# Fitting an antibody to a charged edge of a PH domain protein

How does an antibody hold a surface whose charges and backbone groups are already well served by water? This site on a PH domain-containing protein from Bacillaceae mixes acidic and hydrophobic strand residues with lysine-bearing loops, and any polar group that a binder buries needs a new partner. The structures here are modeled, so read every effect on binding as a prediction, not a measurement.

Target: MQVTTQQIKQMLKEDEQLLATRRCSLLTYIFTFTPRPGVLAATTERLMFVGDYLIQPGELVETYDYTTIQKFRLKRGLFYPRFSLKVKGDQVQFKYLSDSQPQAFIELVNAQRKHVR

Starting antibody Fv: VH: EVQLVESGGGVVQPGRSLRLSCAASGFPFGEFAMHWVRQAPGKGLEWVAVIWFNGNKKYYADSVKGRFTISRDNSKSTLYLQMNNLRAEDTAVYYCARPNHITVTGRGAINTPLGYWGQGTLVTVSS VL: QSVLTQPPSVSAAPGQKVTISCSGSSSNIGSYDVSWYQQLPGTAPKLLIYDNSKRPSGIPDRFSGSKSGTSATLGITGLQTGDEADYYCGTGDDSTDTAVFGGGTKLTVL

Predicted structure:
Amino acid sequence: MQVTTQQIKQMLKEDEQLLATRRCSLLTYIFTFTPRPGVLAATTERLMFVGDYLIQPGELVETYDYTTIQKFRLKRGLFYPRFSLKVKGDQVQFKYLSDSQPQAFIELVNAQRKHVR
Amino acid sequence: EVQLVESGGGVVQPGRSLRLSCAASGFPFGEFAMHWVRQAPGKGLEWVAVIWFNGNKKYYADSVKGRFTISRDNSKSTLYLQMNNLRAEDTAVYYCARPNHITVTGRGAINTPLGYWGQGTLVTVSS
Amino acid sequence: QSVLTQPPSVSAAPGQKVTISCSGSSSNIGSYDVSWYQQLPGTAPKLLIYDNSKRPSGIPDRFSGSKSGTSATLGITGLQTGDEADYYCGTGDDSTDTAVFGGGTKLTVL
């Protein structure tokens, strides 16, 4: 079942606001063969990935506080365009849809990183 | 129903080794990071270790680094803790714990709330 | 010896309110969300509060949590004798790349 914007809003803290979302598939080095569809959500406090679910929303949730993000950029290789996220100790990639305005999302998230620092 | 059942505890002499097992059922074990947490008699909880869902990353408390090894066999839905060079201060009930969420980063695995716990297995290190 | 500091004990009468504090540092509570665990006598711990203030399904709303700076607080209202337990805070720690717990607080309901 696809996670909805309403369900993501319900996962936020009381003063936290949702700024933007992008439907994507989580592709770590480990999940290259079994990508996990879901949503990247940029909020006033963090970047979140919320996976699509079988039974209830919140089965897969990754949180990347803006202060822990070292790099968030687009990566164009030979295959598919993706968001590349470097956090302390980890690197995470997300395959996005070609017309999802990915540069605008990158700029929004990186602006939030500077704002909360 | 999520179930976690620890086994392999017992009485051992200092310097010896022991291997704990945690049999998991009722959830897709191979998708979750897994934790060991211990509690010395009459004392508080002490986090011991975490292993990523596929075994590729492991983190340990300083008190056990170099002596304990966390591992898993996803084909058997089983988590392990190999405890070498045991000391009296390792005497504790050892709990197997699963986080609330599937995570894919080491920081996510370390900070994910532990929603599911076994009933524990007692390890006594005494001479 | 715990990284997170809790009072060793608190007590109150049935029907009253208590708070349990958890004091840490910028590398743990200041950087991570806080969880709270209840451990009834002779049982395994149970997750009581996560993400600073959220309750898992089945936890009544008389249990509450909050975080400010490097400190977190568990609140319990309408105390019942069944609330007698040990309570632990837990979070991650950037300085050690580990999870950490508080030393625990024994709640007595008088």
């Amino acid at each position: 079942m696809q996670v909805t914007t309403q369900q993501i809003k319900q996962m936020l803290k009381e003063d936290e606001q949702l700024l933007a979302t992008r439907r994507c598939s989580l592709l770590t080095y480990i999940f290259t063969f079994t990508p996990r569809p879901g949503v990247l959500a940029a909020t006033t406090e963090r970047l979140m990935f919320v996976g699509d679910y079988l039974i209830q929303p919140g089965e897969l949730v990754e949180t990347y506080d803006y202060t822990t993000i070292q790099k968030f950029r687009l990566k164009r290789g030979l295959f598919y365009p993706r968001f590349s996220l470097k956090v302390k100790g980890d690197q995470v990639q997300f395959k996005y849809l070609s017309d999802s305005q990915p540069q605008a999302f990158i700029e929004l998230v990186n602006a939030q990183r500077k704002h909360v620092r | 129903e999520v179930q976690l059942v620890e086994s392999g505890g017992g009485v051992v002499q200092p310097g010896r080794s022991l291997r704990l097992s945690c049999a998991a059922s009722g959830f897709p074990f191979g998708e979750f990071a897994m934790h060991w947490v211990r509690q010395a008699p009459g004392k508080g909880l002490e986090w011991v270790a975490v292993i990523w869902f596929n075994g590729n990353k492991k983190y340990y408390a300083d008190s056990v680094k170099g002596r304990f090894t966390i591992s898993r066999d996803n084909s058997k839905s089983t988590l392990y803790l190999q405890m070498n060079n045991l000391r009296a201060e390792d005497t504790a009930v050892y709990y197997c714990a699963r986080p609330n969420h599937i995570t894919v980063t080491g920081r996510g695995a370390i900070n994910t709330p532990l929603g599911y716990w076994g009933q524990g297995t007692l390890v006594t290190v005494s001479s | 010896q715990s990284v997170l500091t809790q009072p060793p004990s608190v007590s109150a009468a049935p029907g009253q309110k208590v708070t349990i504090s958890c004091s840490g540092s910028s590398s743990n509570i200041g950087s991570y969300d806080v969880s709270w665990y209840q451990q009834l006598p002779g049982t395994a711990p149970k997750l009581l509060i996560y993400d600073n203030s959220k309750r898992p399904s089945g936890i009544p709303d008389r249990f509450s949590g909050s975080k400010s700076g490097t400190s977190a607080t568990l609140g319990i209202t309408g105390l019942q004798t069944g609330d007698e337990a040990d309570y632990y805070c837990g979070t991650g720690d950037d300085s050690t790349d580990t999870a950490v717990f508080g030393g625990g607080t024994k709640l007595t309901v008088l």

Numbering is sequential along each chain. Binder residues are marked VH or VL, and unmarked residues belong to the target.

## CDR-H3 along the strand

In the starting design, VH I102 pairs its backbone with E59 and rests against E59 and L60, while VH R107 touches T68. Is it true that VH I102Y with VH R107H would leave binding unaffected?

Prediction: No, binding is expected to drop sharply. The variant has no reliable pose, so contacts cannot explain the loss or assign it to either change. The starting design remains the running best.

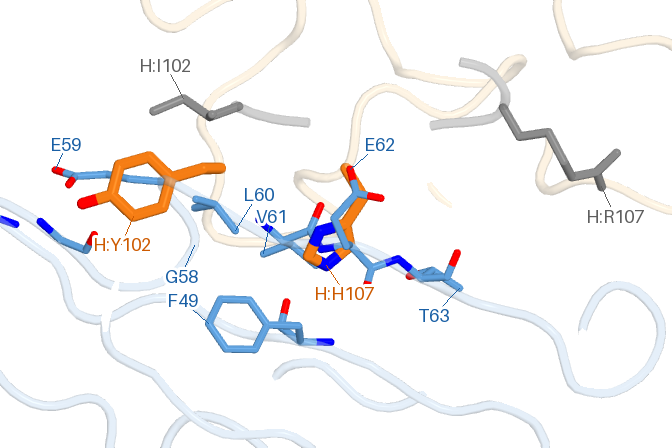
VH I102Y and VH R107H are overlaid on the earlier pose near E59, L60 and V61, with old side chains gray, new ones orange and target residues blue. Here and below, any dashes link polar atoms that lie close in one sampled model; the text goes by what most predictions agree on, which may be fewer bonds.

VH G106 makes a backbone hydrogen bond to D90, and VH R107 still touches T68. Does VH G106P with VH R107H compromise binding?

Prediction: It doesn't; modeled binding strengthens, and both changes carry forward. VH P106 lies against Y29 and D90, and VH H107 hydrogen-bonds to D90 and the K88 backbone. VH T105 gains a backbone bond to E62 and VL Y32 a bond to K88, although VH K57 lets go of G89 and D90. Proline may stiffen the loop in a shape that suits histidine, but their effects are not separated.

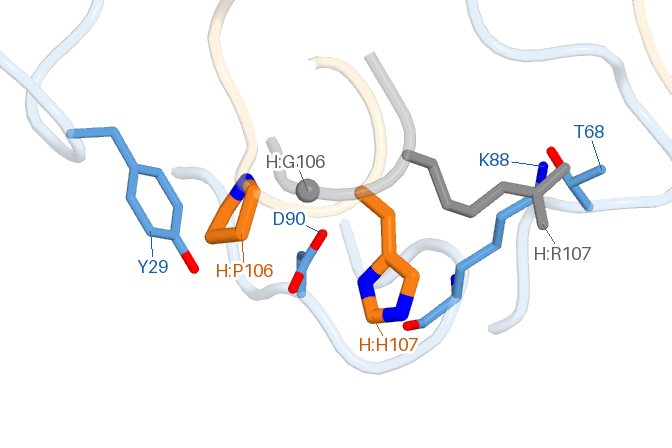
VH G106P and VH R107H appear with Y29, T68, K88 and D90.

## CDR-L2 and the helix end

VH W52 rests on Y29. VL K54 touches M11 and hydrogen-bonds to the backbones of Q10, M11 and L12. Imagine the running best altered only by VH W52F and VL K54S. How would its affinity compare?

Prediction: Computed affinity is much lower. VH F52 meets I30, VL S54 has no lasting contact, and the pose shifts, costing VH I102 a backbone bond to V61. Serine is probably too short to reach the carbonyls that lysine serves, though either change could contribute.

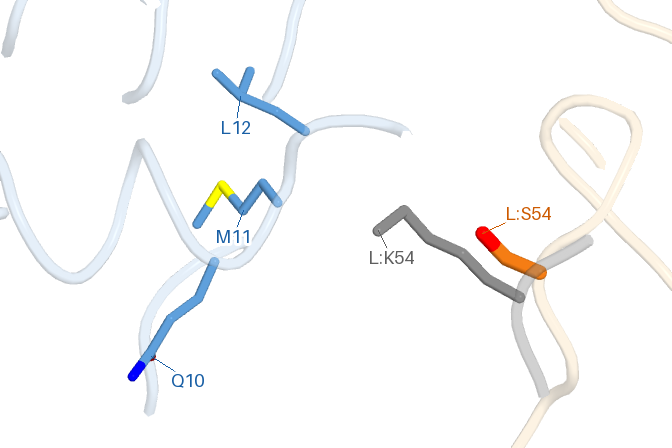
VL K54S is shown beside Q10, M11 and L12.

VH G108 only grazes E62, while VL K54 holds the backbone from Q10 to L12. Would VH G108V with VL K54D leave binding unaffected?

Prediction: Yes, modeled binding is essentially unaffected, and neither change is kept. In a shifted pose, VH V108 contacts E62 and VL D54 forms a salt bridge with K13. These gains may offset the lysine's lost bonds.

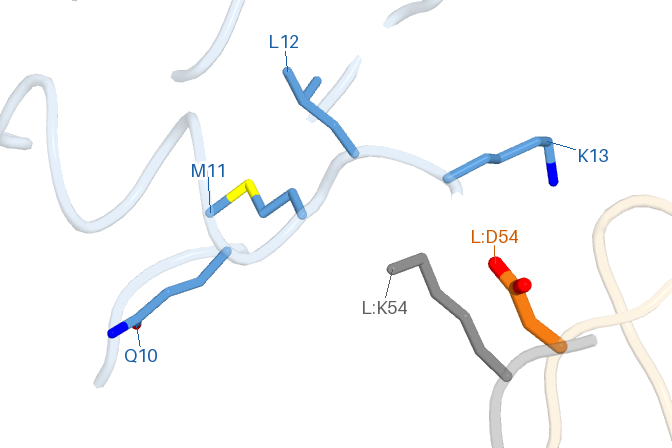
VL K54D is drawn with Q10, M11, L12 and K13.

## Around E62 and D90

VH T103 brushes L60, V61 and E62. VH T105 bonds to E62 through both backbone and side chain, and touches D90. Does VH T103F with VH T105R compromise binding?

Prediction: Yes, binding is expected to suffer severely, and no dependable pose emerges. Arginine looks complementary to these acids, but it may not fit where a small hydroxyl-bearing residue does. The phenylalanine's share is unknown.

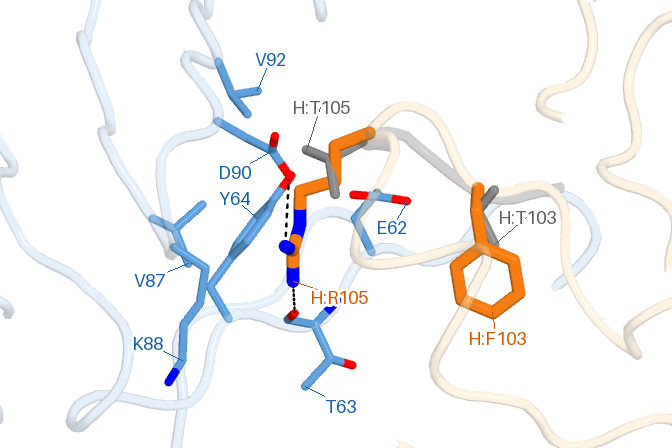
VH T103F and VH T105R appear with E62, Y64, D90 and V92.

VH I102 pairs with the E59 and V61 backbones and touches L60, while VH P106 sits against Y29 and D90. Picture a variant differing only by VH I102V and VH P106L. How would its affinity compare?

Prediction: Modeled affinity is lower than that of the running best. VH V102 keeps E59 and L60 but loses V61. VH L106 makes a backbone bond to D90 without the proline's packing, and VH T105 loses its backbone bond to E62. A looser loop may align less well with the strand.

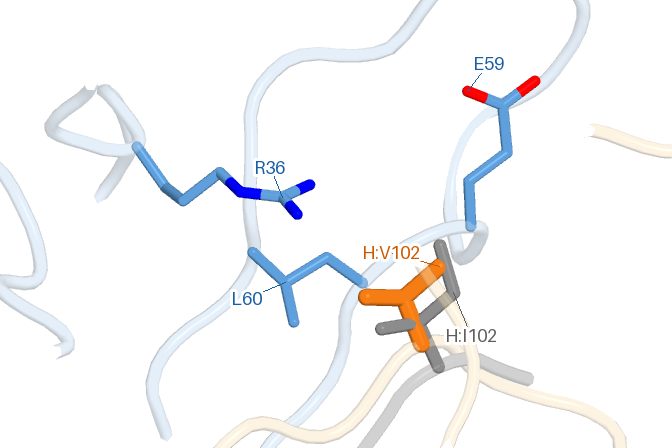
VH I102V is shown with R36, E59 and L60.

VH G108 makes only glancing contact with E62. Is it true that VH G108D alone would leave binding unaffected?

Prediction: No, computed binding falls steeply, with no trustworthy pose. Repulsion between the new carboxylate and E62 is the likely cause.

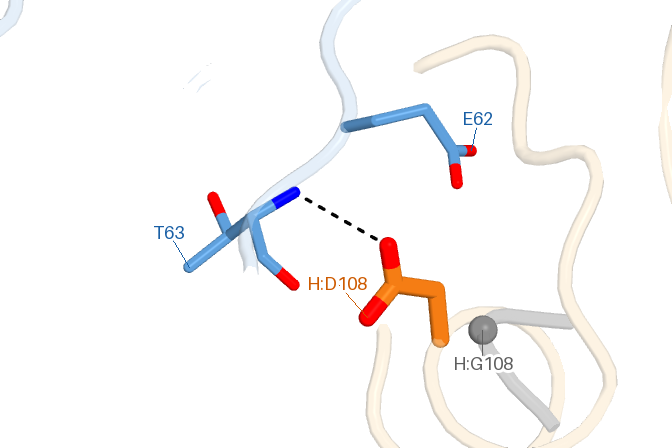
VH G108D is drawn near E62 and T63.

Just as VH G108 scarcely reaches E62, VL N52 scarcely reaches K13. Does VH G108L with VL N52D compromise binding?

Prediction: No, the pair strengthens predicted binding and joins the running best. VH L108 settles against E62, as does VH T103, and VL D52 forms a salt bridge with K13. Leucine plausibly covers the glutamate's carbon stem without adding charge, while aspartate complements the lysine. Either or both may supply the gain.

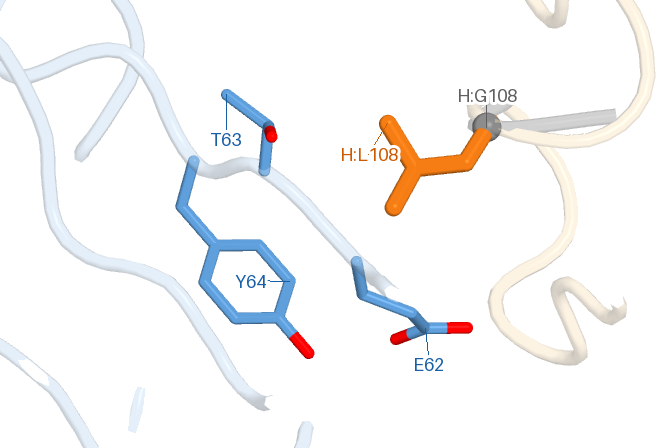
VH G108L appears with E62, T63 and Y64.

## CDR-H2 and the neighboring loops

VH F53 leans on Y29, and VL D33 forms a salt bridge with K13. Imagine a variant with VH F53S and VL D33G. How would its affinity compare?

Prediction: Computed affinity is comparable, and the running best stands. Neither new residue holds the target steadily, and VL Y32 loses its bond to K88. A new salt bridge from VL D51 to R46 may compensate.

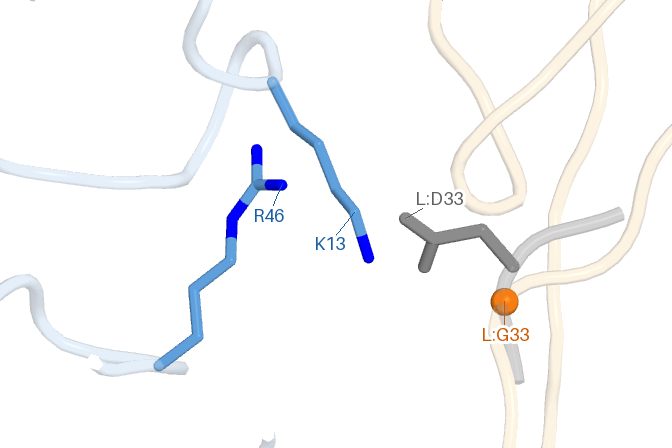
VL D33G is shown with K13 and R46.

VH W52 contacts Y29, while VH T105 bonds to E62 and nestles against D90 and V92. Would VH W52A with VH T105E leave binding unaffected?

Prediction: No, a large drop is expected, and the pose is unresolved. A glutamate between E62 and D90 probably meets both repulsion and crowding, although removing the tryptophan may also matter.

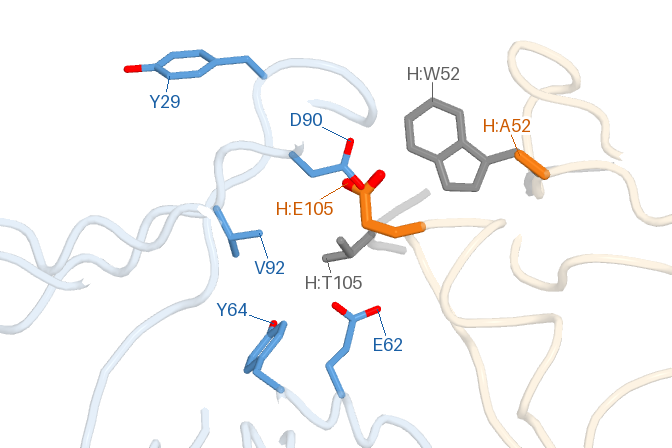
VH W52A and VH T105E appear with Y29, E62, D90 and V92.

VH I102 still pairs with the E59 and V61 backbones and lies against E59 and L60. Does VH I102Y alone compromise binding?

Prediction: No, modeled binding is about the same, and the change is not kept. Tyrosine preserves these contacts, presumably because backbone pairing can accommodate either side chain, while VH H101 loses its bond to the G58 backbone.

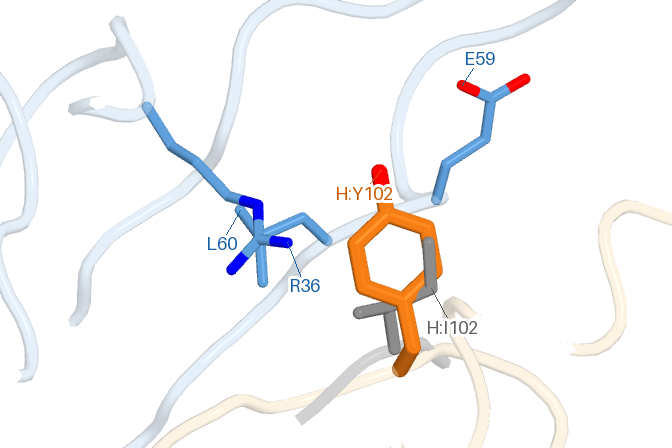
VH I102Y is drawn with R36, E59 and L60.

VH W52 rests on Y29, and VH T103 on E62. Suppose the running best receives only VH W52M and VH T103Y. How would its affinity compare?

Prediction: Computed affinity is higher, and both changes carry forward. VH M52 has no persistent contact, and VH Y103 stays against E62. The ring may cover more surface, but the contacts do not clearly explain the gain.

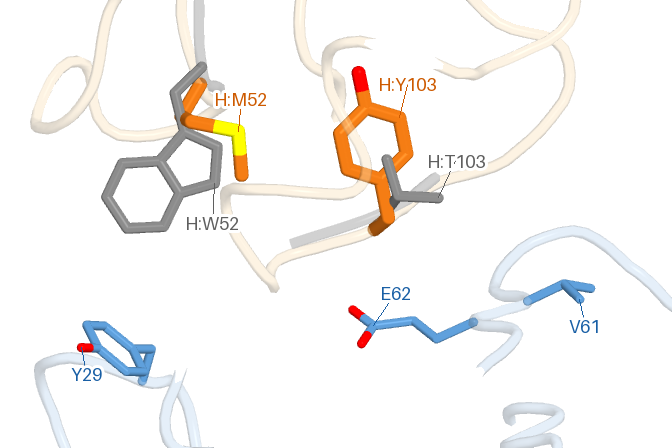
VH W52M and VH T103Y are shown with Y29, V61 and E62.

## The strand and its flanks

VL K54 now bonds to the Q10 backbone and touches M11. Is it true that VL K54V would leave binding unaffected?

Prediction: No, modeled binding drops greatly. VL V54 makes no stable contact, and CDR-H3 rearranges, losing contacts with V61, E62 and V87 while gaining others with Y64 and K88. Together with the serine and aspartate variants, this suggests that the position needs a polar link to the segment from Q10 to K13.

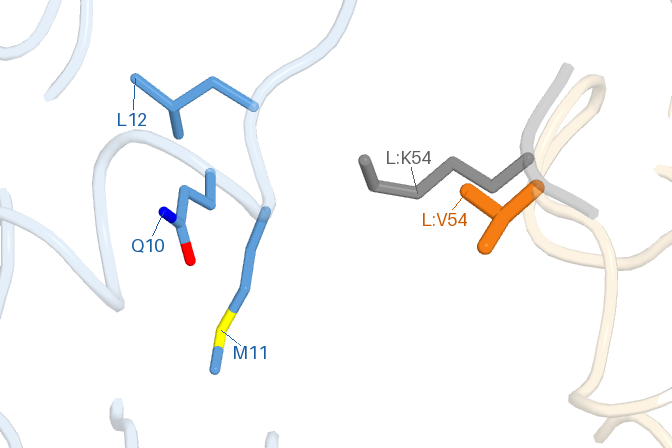
VL K54V appears beside Q10, M11 and L12.

VH I102, now next to VH Y103, retains its backbone bonds to E59 and V61 and its packing against E59 and L60. Does VH I102Y compromise binding in this setting?

Prediction: It doesn't; it strengthens computed binding and is kept. The contacts are unchanged, so they do not explain why. The same change is neutral before VH W52M and VH T103Y, and part of a steep predicted loss in the starting design, so its value apparently depends on its surroundings.

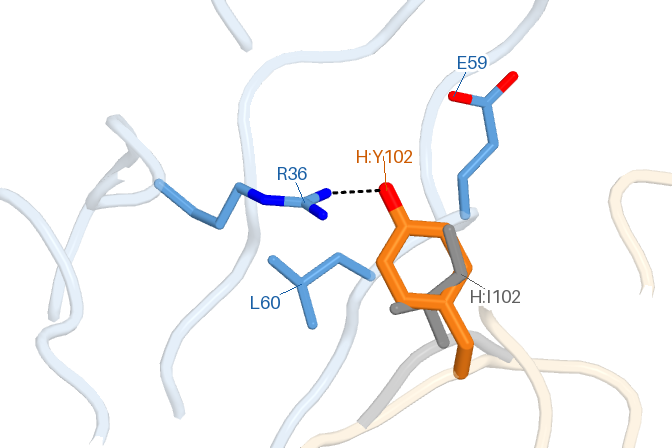
VH I102Y is shown near R36, E59 and L60.

VH E31 has no steady partner in the running best, and VL Y32 hydrogen-bonds to K88. Imagine adding only VH E31W and VL Y32N. How would affinity compare?

Prediction: Expected affinity is far lower, and neither change is kept. VH W31 reaches L54, and VL N32 still bonds to K88. CDR-H3 gains contacts with Y64 and K88 but loses its backbone bond to V61 and some packing against V87 and D90. The flanking changes may unseat the central loop, though neither is tested alone.

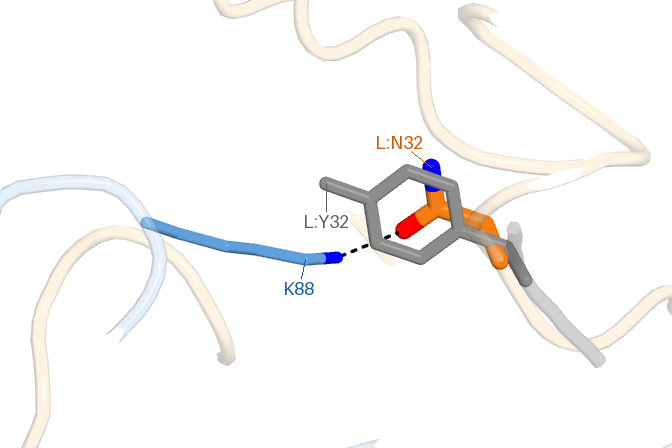
VL Y32N is drawn with K88.

## The whole interface

The overall best design carries VH W52M, I102Y, T103Y, G106P, R107H and G108L, plus VL N52D. It is predicted to bind far better than the start, through a confidently modeled interface.

Final Fv: VH: EVQLVESGGGVVQPGRSLRLSCAASGFPFGEFAMHWVRQAPGKGLEWVAVIMFNGNKKYYADSVKGRFTISRDNSKSTLYLQMNNLRAEDTAVYYCARPNHYYVTPHLAINTPLGYWGQGTLVTVSS VL: QSVLTQPPSVSAAPGQKVTISCSGSSSNIGSYDVSWYQQLPGTAPKLLIYDDSKRPSGIPDRFSGSKSGTSATLGITGLQTGDEADYYCGTGDDSTDTAVFGGGTKLTVL

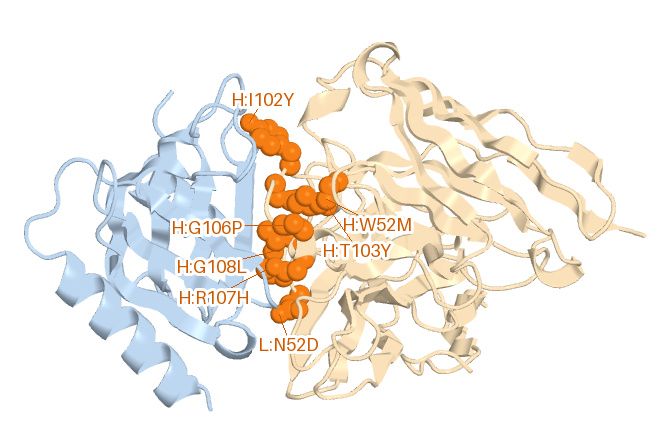
The whole complex shows the target in pale blue and the binder in pale orange, with side chains that differ from the start as orange spheres.

The predictions favor a CDR-H3 that pairs its backbone with the target from E59 to E62 and meets the acids with largely uncharged side chains. That means tyrosines at VH 102 and 103 in this setting, a hydrophobic VH V104 against L26 and T28, and a small hydroxyl at VH 105 for E62. Proline and histidine at VH 106 and 107 work as a pair by D90, and a nonpolar residue suits VH 108.

Charge is favored on the light chain, with acids at VL 33 and 52 facing K13, an acid at VL 94 facing K88, and lysine at VL 54 reaching the Q10 backbone. The predictions argue against an acid at VH 108 and a short uncharged residue at VL 54. Less certainly, because the evidence comes from paired changes, they also disfavor long charged residues at VH 105 and replacing the proline at VH 106.